The target is a hemerythrin domain-containing protein from Phyllobacteriaceae.

Target sequence: MRRAHEVKRDLCSALEQIADALPDGVDRMRCLRLANVLAPALRDIHVCEEMKVFPAYVVASGEERDSQTLRRLRAEHVEDQCFADEVTEVLMAIGHGDHIRNAEATGFMLRGLFETMRRHMAFESEHLLPRIEAWHG

Starting binder sequence: MKEETRELLEILADKAIDSYADIAKEQGVSSSDISKLRKFGDDIVDKIIDDNDDDDDIDDDDIKEHILFLRRALREFLEKLL

This is the structural model for those sequences.
Amino acid sequence: MRRAHEVKRDLCSALEQIADALPDGVDRMRCLRLANVLAPALRDIHVCEEMKVFPAYVVASGEERDSQTLRRLRAEHVEDQCFADEVTEVLMAIGHGDHIRNAEATGFMLRGLFETMRRHMAFESEHLLPRIEAWHG
Amino acid sequence: MKEETRELLEILADKAIDSYADIAKEQGVSSSDISKLRKFGDDIVDKIIDDNDDDDDIDDDDIKEHILFLRRALREFLEKLL
């Protein structure tokens, strides 16, 4: 989970740098590079969390696999993947030189994604990781 | 469409609509136009549900495609308001 959170933090930082640089300071190559990695990286992280972290939490907490906590986290994974797919399209358009119609609105959209990702990580760090670590010792 | 799948779709759709309504509000869009944005989004969700009501084979990937469609449509609608 720590390694996945490091990758997510790096993705959030990249999104934030682009949002801060809009409209005139944007690095088009950075947009293209992020667009190519964002969605695949999130999917890989979410698969890893659901296959490894969530079962460890079930064992450690005694909660059901189908608990309200884990249903919420799975729904947030799907939400962030949908959001990341849309952001990927926006980043591709920027990277290919398309006109940025509403830079402030685009910036708010990018911030929405990395803020949601940060809140999700914070929840996992506060509520999942301590239980898993306490069980293991 | 299974009940769990409809619930996931509705949760994700509500979040998408709220997200674009929040952007509109921050950009100074009127309450009347924000209500139109919400109605537009709700109508798309209703159509997605109606079109897929009899299909119990819809999975999470199908839901993602529908939500991506909704998000694109909301973005285009908002851009016309700005």

All structures here were computed, and the binding outcomes are predictions from those models rather than measurements.

## Position 75

Should binder arginine 75 be changed to tyrosine, the prediction ran, the target would be held far more weakly. In the starting design, which served as the reference, Arg75 reached from helix 3 to form salt bridges with the target's Glu86 and Glu89. The variant could not be placed reliably on the target. A neutral ring probably made a poor substitute for a positive charge beside these carboxylates.

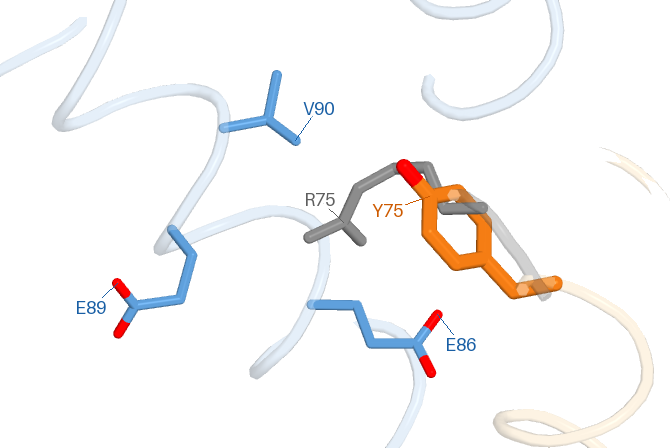
Arginine 75 to tyrosine near target Glu86, Glu89 and Val90, with the old side chain gray, the new one orange and target residues blue. Throughout, dashed lines are the polar contacts of just the one model drawn; the discussion ignores those that don't recur across predictions.

## Positions 64, 79 and 82

Under lysine 64 to threonine, glutamate 79 to arginine and leucine 82 to serine together, predicted binding was much worse. The binder's Lys64 had lain against target Val78, Gln81 and Cys82 and hydrogen-bonded to Gln81, despite the like charge of nearby Arg43. Binder Glu79 had grazed target Arg101 and Asn102, and binder Leu82 had rested on Asn102. No dependable binding mode emerged. Lost reach at 64 and a positive charge near Arg101 were both plausible causes, but could not be separated.

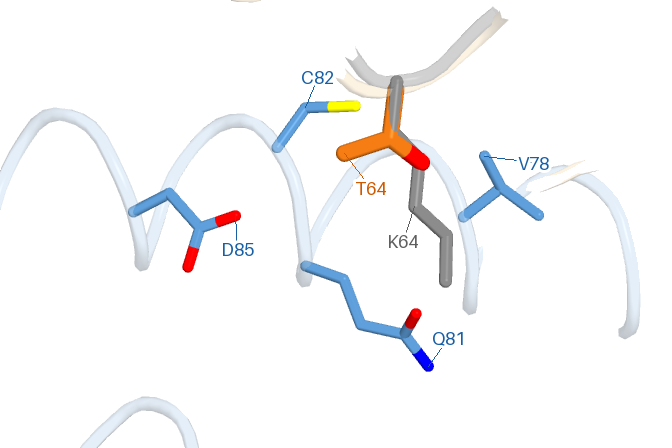
Lysine 64 to threonine, laid onto the reference pose, near target Val78, Gln81, Cys82 and Asp85.

## Positions 8, 64 and 71

Owing to leucine 8 to tryptophan, lysine 64 to leucine and arginine 71 to leucine, the modeled complex weakened. Binder Leu8, on helix 1, had touched target Ala75, while binder Arg71 had lain against target Phe83 and paired with Glu86. The variant's placement was uncertain. The leucines could supply neither that salt bridge nor Lys64's hydrogen bond, though the added bulk at 8 might also have contributed.

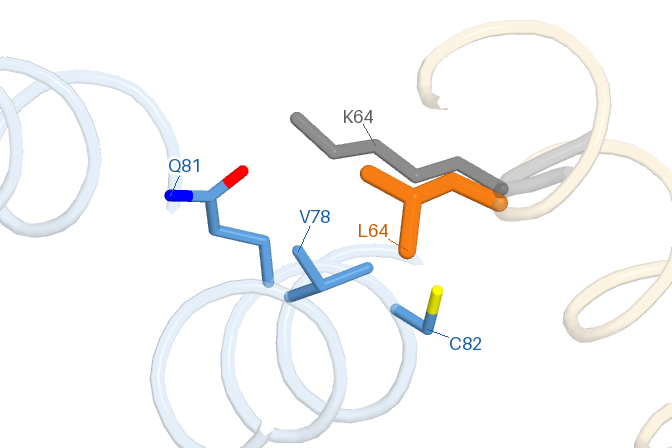
Lysine 64 to leucine, laid onto the reference pose, near target Val78, Gln81 and Cys82.

## Position 15

The lysine 15 to tryptophan variant was predicted to bind the target far better. On binder helix 1, Lys15 had contacted only the target's Glu79, with which it formed a salt bridge. Tryptophan gave up that pairing but spread across target Arg72, Ala75, Glu76 and Glu79. Charged side chains have nonpolar stems, and covering these with a broad ring was apparently worth more than the ion pair. This variant became the reference.

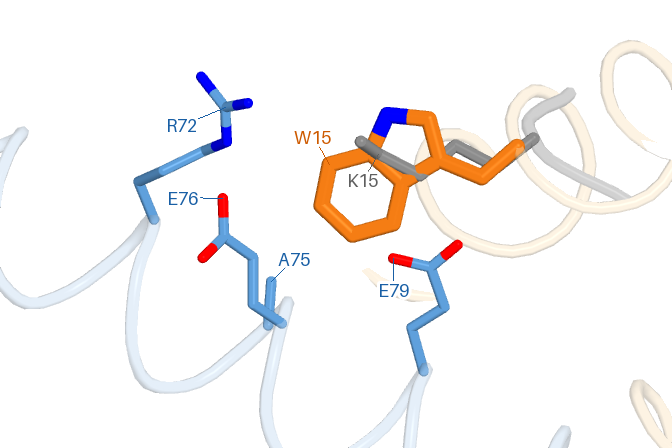
Lysine 15 to tryptophan, with target Arg72, Ala75, Glu76 and Glu79.

## Position 71

With arginine 71 to tryptophan on the binder, predicted affinity fell far below that of the reference. Arg71 had lain along target Cys82 and Phe83 while pairing with Glu86, and without it the model found no convincing arrangement. The site seemed to need both a slender stem and a charged tip, and a rigid indole offered neither.

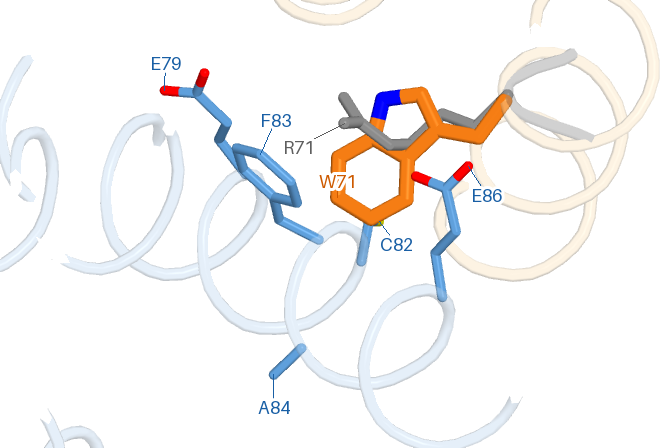
Arginine 71 to tryptophan, laid onto the reference pose, near target Cys82, Phe83 and Glu86.

## Position 12

Engineered into the reference, the leucine 12 to glutamine mutation greatly loosened modeled binding. Leu12, on binder helix 1, had nestled against the target's Val78 and Glu79. The variant had no trustworthy pose, so the explanation remained an inference: a polar amide is costly to strip of water and a poor partner for valine.

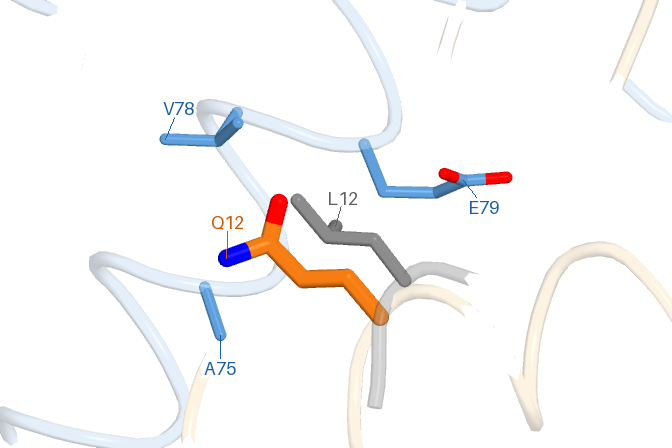
Leucine 12 to glutamine, with target Ala75, Val78 and Glu79.

## Position 20

Should tyrosine 20 give way to phenylalanine, the target was expected to be held much more weakly. The binder's Tyr20 had leaned on target Glu86 and hydrogen-bonded to it, whereas phenylalanine only brushed it. Binder Gln27 also lost touch with target Ala105, and binder Glu79 lost the salt bridge it made to target Arg101 in the reference. Since only a hydroxyl had been removed, its hydrogen bond probably helped seat the wider interface.

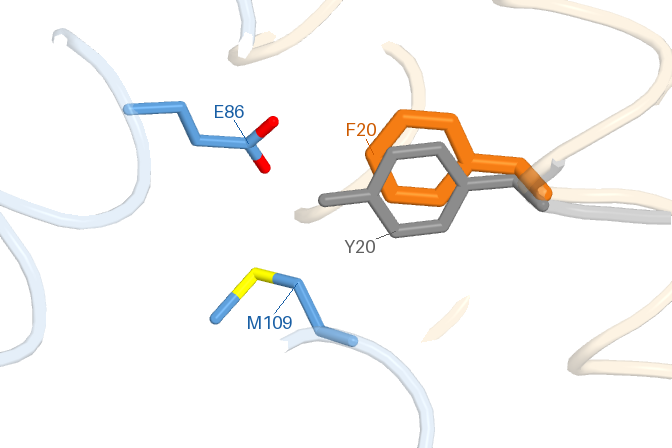
Tyrosine 20 to phenylalanine, with target Glu86 and Met109.

## Positions 64, 71 and 79

Under lysine 64 to tyrosine, arginine 71 to tyrosine and glutamate 79 to glutamine, computed binding was far worse. These helix 3 mutations removed the side chains that had bonded to the target's Gln81, Glu86 and Arg101, and the variant could not be docked with confidence. The result fitted the earlier poor showing of a ring at 71, without singling out that mutation.

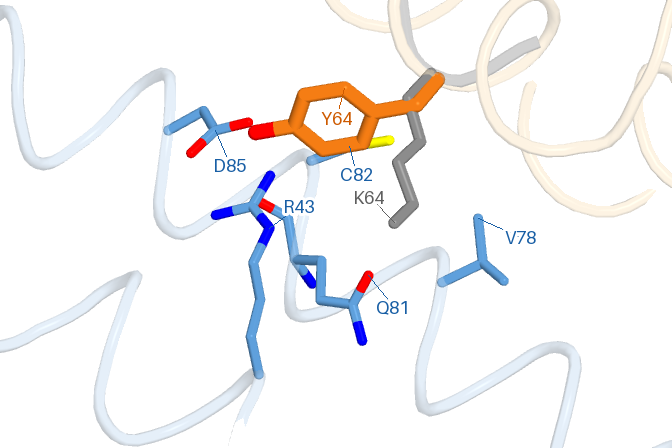
Lysine 64 to tyrosine, laid onto the reference pose, near target Arg43, Val78, Gln81 and Cys82.

## Positions 15, 20 and 82

Owing to tryptophan 15 to histidine, tyrosine 20 to asparagine and leucine 82 to serine, the complex was predicted to weaken. Binder His15 hydrogen-bonded to target Glu79 but no longer covered Arg72, Ala75 or Glu76. Binder Asn20 made no lasting contact, and Ser82 exchanged packing against target Asn102 for a hydrogen bond. Binder Gln27 also slipped off target Glu104. Taken together, the new polar bonds seemed not to repay the lost coverage and the lost link to Glu86.

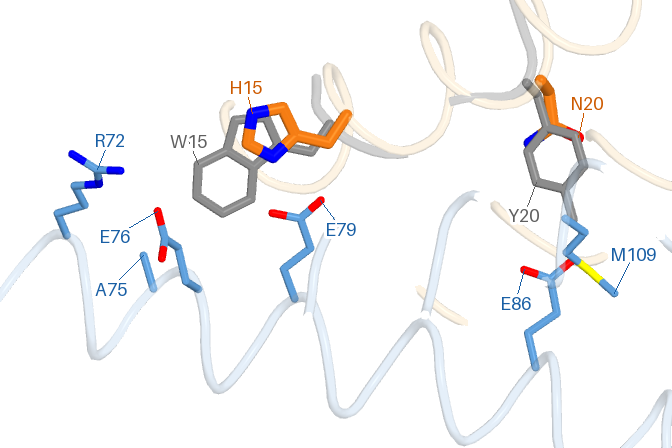
Tryptophan 15 to histidine and tyrosine 20 to asparagine, with target Arg72, Ala75, Glu76, Glu79 and Glu86.

## Position 68

The leucine 68 to isoleucine variant bound the target worse in the model. Leu68, on binder helix 3, had rested on target Asp85 and Glu86, whereas isoleucine touched Cys82 instead. The two are isomers, so shape was the likely cause: isoleucine branches closer to the backbone and apparently could not cover the same surface.

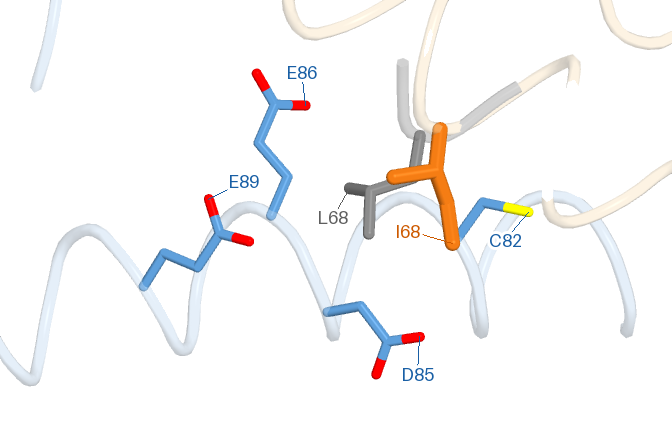
Leucine 68 to isoleucine, with target Cys82, Asp85 and Glu86.

## Position 60

With aspartate 60 to valine on the binder, predicted affinity rose above that of the reference. Asp60, early in helix 3, had made no persistent contact with the target. Valine reached the target's Val78, probably extending the nonpolar packing that binder Leu12 and Lys64 provided there. The mutation joined Trp15 in the new reference.

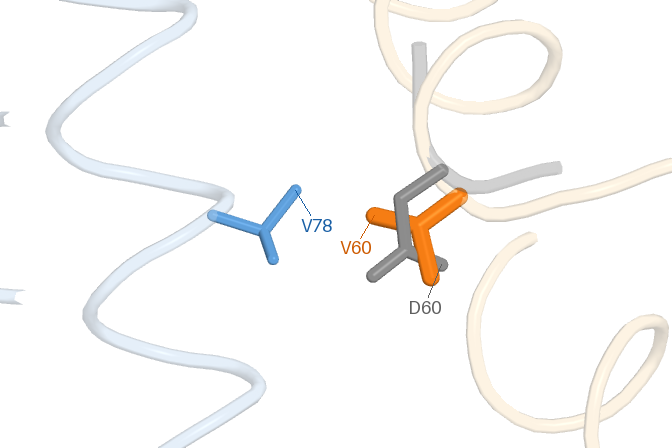
Aspartate 60 to valine, with target Val78.

## Position 58

Engineered into the reference, isoleucine 58 to valine roughly preserved predicted binding. Neither side chain in this binder loop engaged the target steadily, so trimming a methyl group presumably had little to disturb. The reference kept isoleucine.

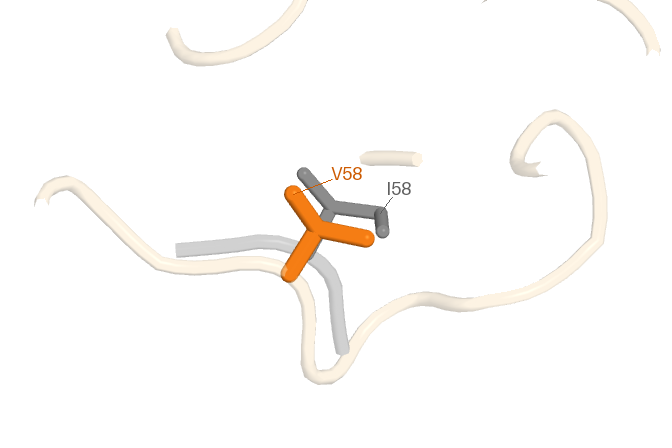
Isoleucine 58 to valine, with no target residue near enough to be drawn.

## Position 79

Should glutamate 79 alone become leucine, the model indicated, the target would be held far more weakly. Binder Glu79 had formed a salt bridge with Arg101 in a target loop. Leucine merely lay against that arginine, and the binder's Glu76 took over the pairing. Binder Gln27 lost contact with target Ala105, as did binder Leu82 with target Asn102. With the salt bridge replaced, the loosening of these nearby contacts may have mattered as much as the missing charge.

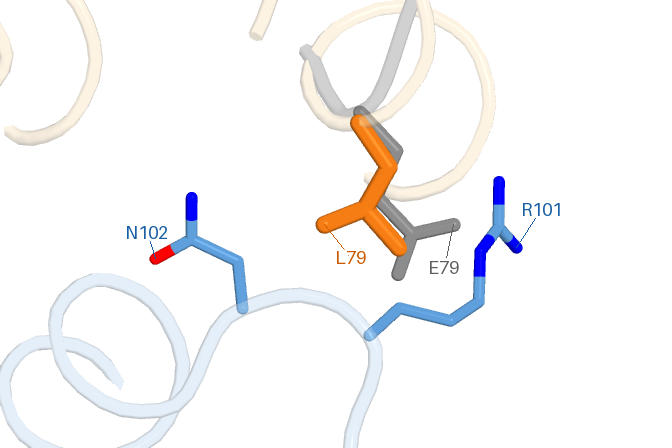
Glutamate 79 to leucine, with target Arg101 and Asn102.

## Position 78

Under leucine 78 to phenylalanine, predicted binding was worse. Leu78, on binder helix 3, had had no steady partner on the target, while phenylalanine reached the target's Ala105. The contacts did not explain the decline, and gaining one was evidently no guarantee of improvement.

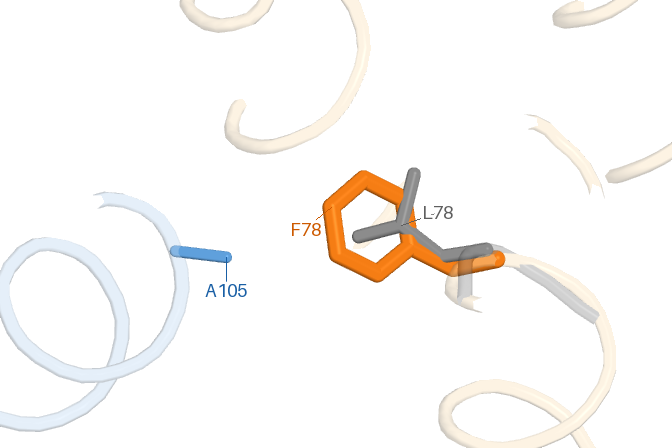
Leucine 78 to phenylalanine, with target Ala105.

## Positions 19, 27 and 79

Owing to serine 19 to phenylalanine, glutamine 27 to phenylalanine and glutamate 79 to leucine, the modeled complex strengthened. On binder helix 1, Ser19 had only skimmed target Phe83, but Phe19 settled against Phe83, Met109 and Gly112. Binder Phe27 kept glutamine's partners, target Glu104, Ala105 and Phe108, now meeting them with a ring. Leu79 again lay against target Arg101, which paired with binder Glu76. The binder's Ile23 lost target Ala105 and Met109, and its Tyr20 lost packing against Glu86 while keeping the hydrogen bond.

Because Leu79 alone had been strongly unfavorable, one or both phenylalanines probably supplied the gain by covering this largely nonpolar patch, though neither was tested separately. All three mutations entered the reference.

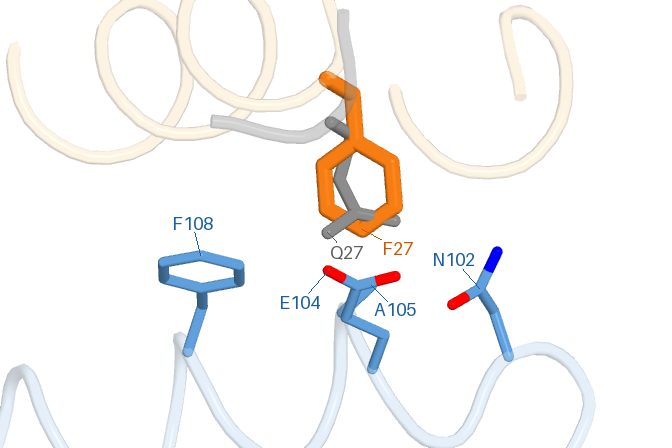
Glutamine 27 to phenylalanine, with target Asn102, Glu104, Ala105 and Phe108.

## Position 76

The glutamate 76 to aspartate variant was predicted to bind about as well as the reference. The shorter binder side chain still formed the salt bridge with target Arg101, suggesting that either acid could reach this flexible partner. Glutamate was retained.

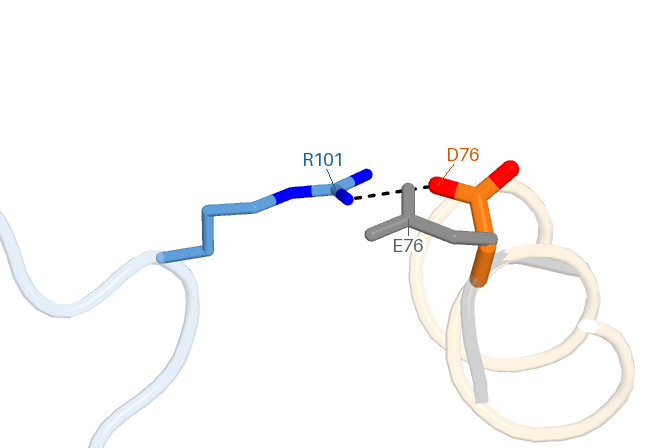
Glutamate 76 to aspartate, with target Arg101.

## Position 26

With glutamate 26 to valine on the binder, computed affinity roughly matched the reference. Both side chains touched the target's Phe108 from helix 1, so the contact seemed to rely on their carbon atoms rather than on charge. The mutation was not carried forward.

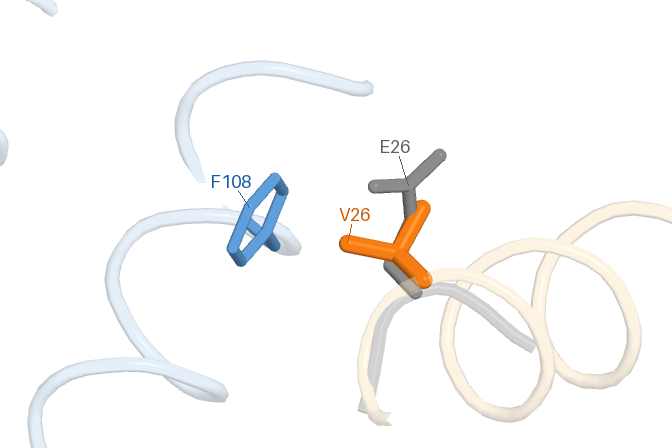
Glutamate 26 to valine, with target Phe108.

## The resulting design

The best design overall carried Trp15, Phe19, Phe27, Val60 and Leu79. Its interface was modeled with confidence, and it was predicted to bind far better than the starting design.

Final binder sequence: MKEETRELLEILADWAIDFYADIAKEFGVSSSDISKLRKFGDDIVDKIIDDNDDDDDIDVDDIKEHILFLRRALREFLLKLL

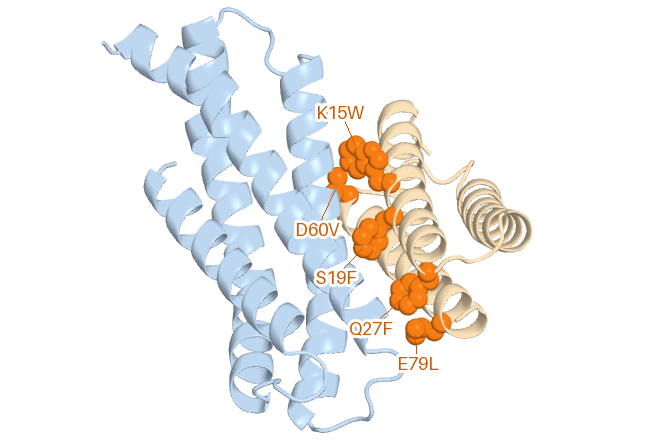
The final complex, with the target pale blue, the binder pale orange and side chains that differ from the start as orange spheres.

The predictions favored a binder that met the target's Glu86 with a hydroxyl from Tyr20 and positive charges from Arg71 and Arg75. Around that polar center they favored well-fitted nonpolar side chains: Trp15 over target Ala75, Glu76 and Glu79, Leu12 and Val60 against target Val78, and Leu68 against target Asp85 and Glu86. Phe19 and Phe27 were favored as a pair, alongside Leu79, over the patch containing target Phe83, Ala105, Phe108 and Met109. Target Arg101 kept an acidic partner at binder position 76, where either length served. Binder Lys64 was best retained, although it was only ever changed in combination.

The changes to avoid, by these predictions, were rings in place of Arg71, Arg75 or Leu78, loss of the Tyr20 hydroxyl, a polar amide at 12, isoleucine at 68, and leucine at 79 without the accompanying phenylalanines.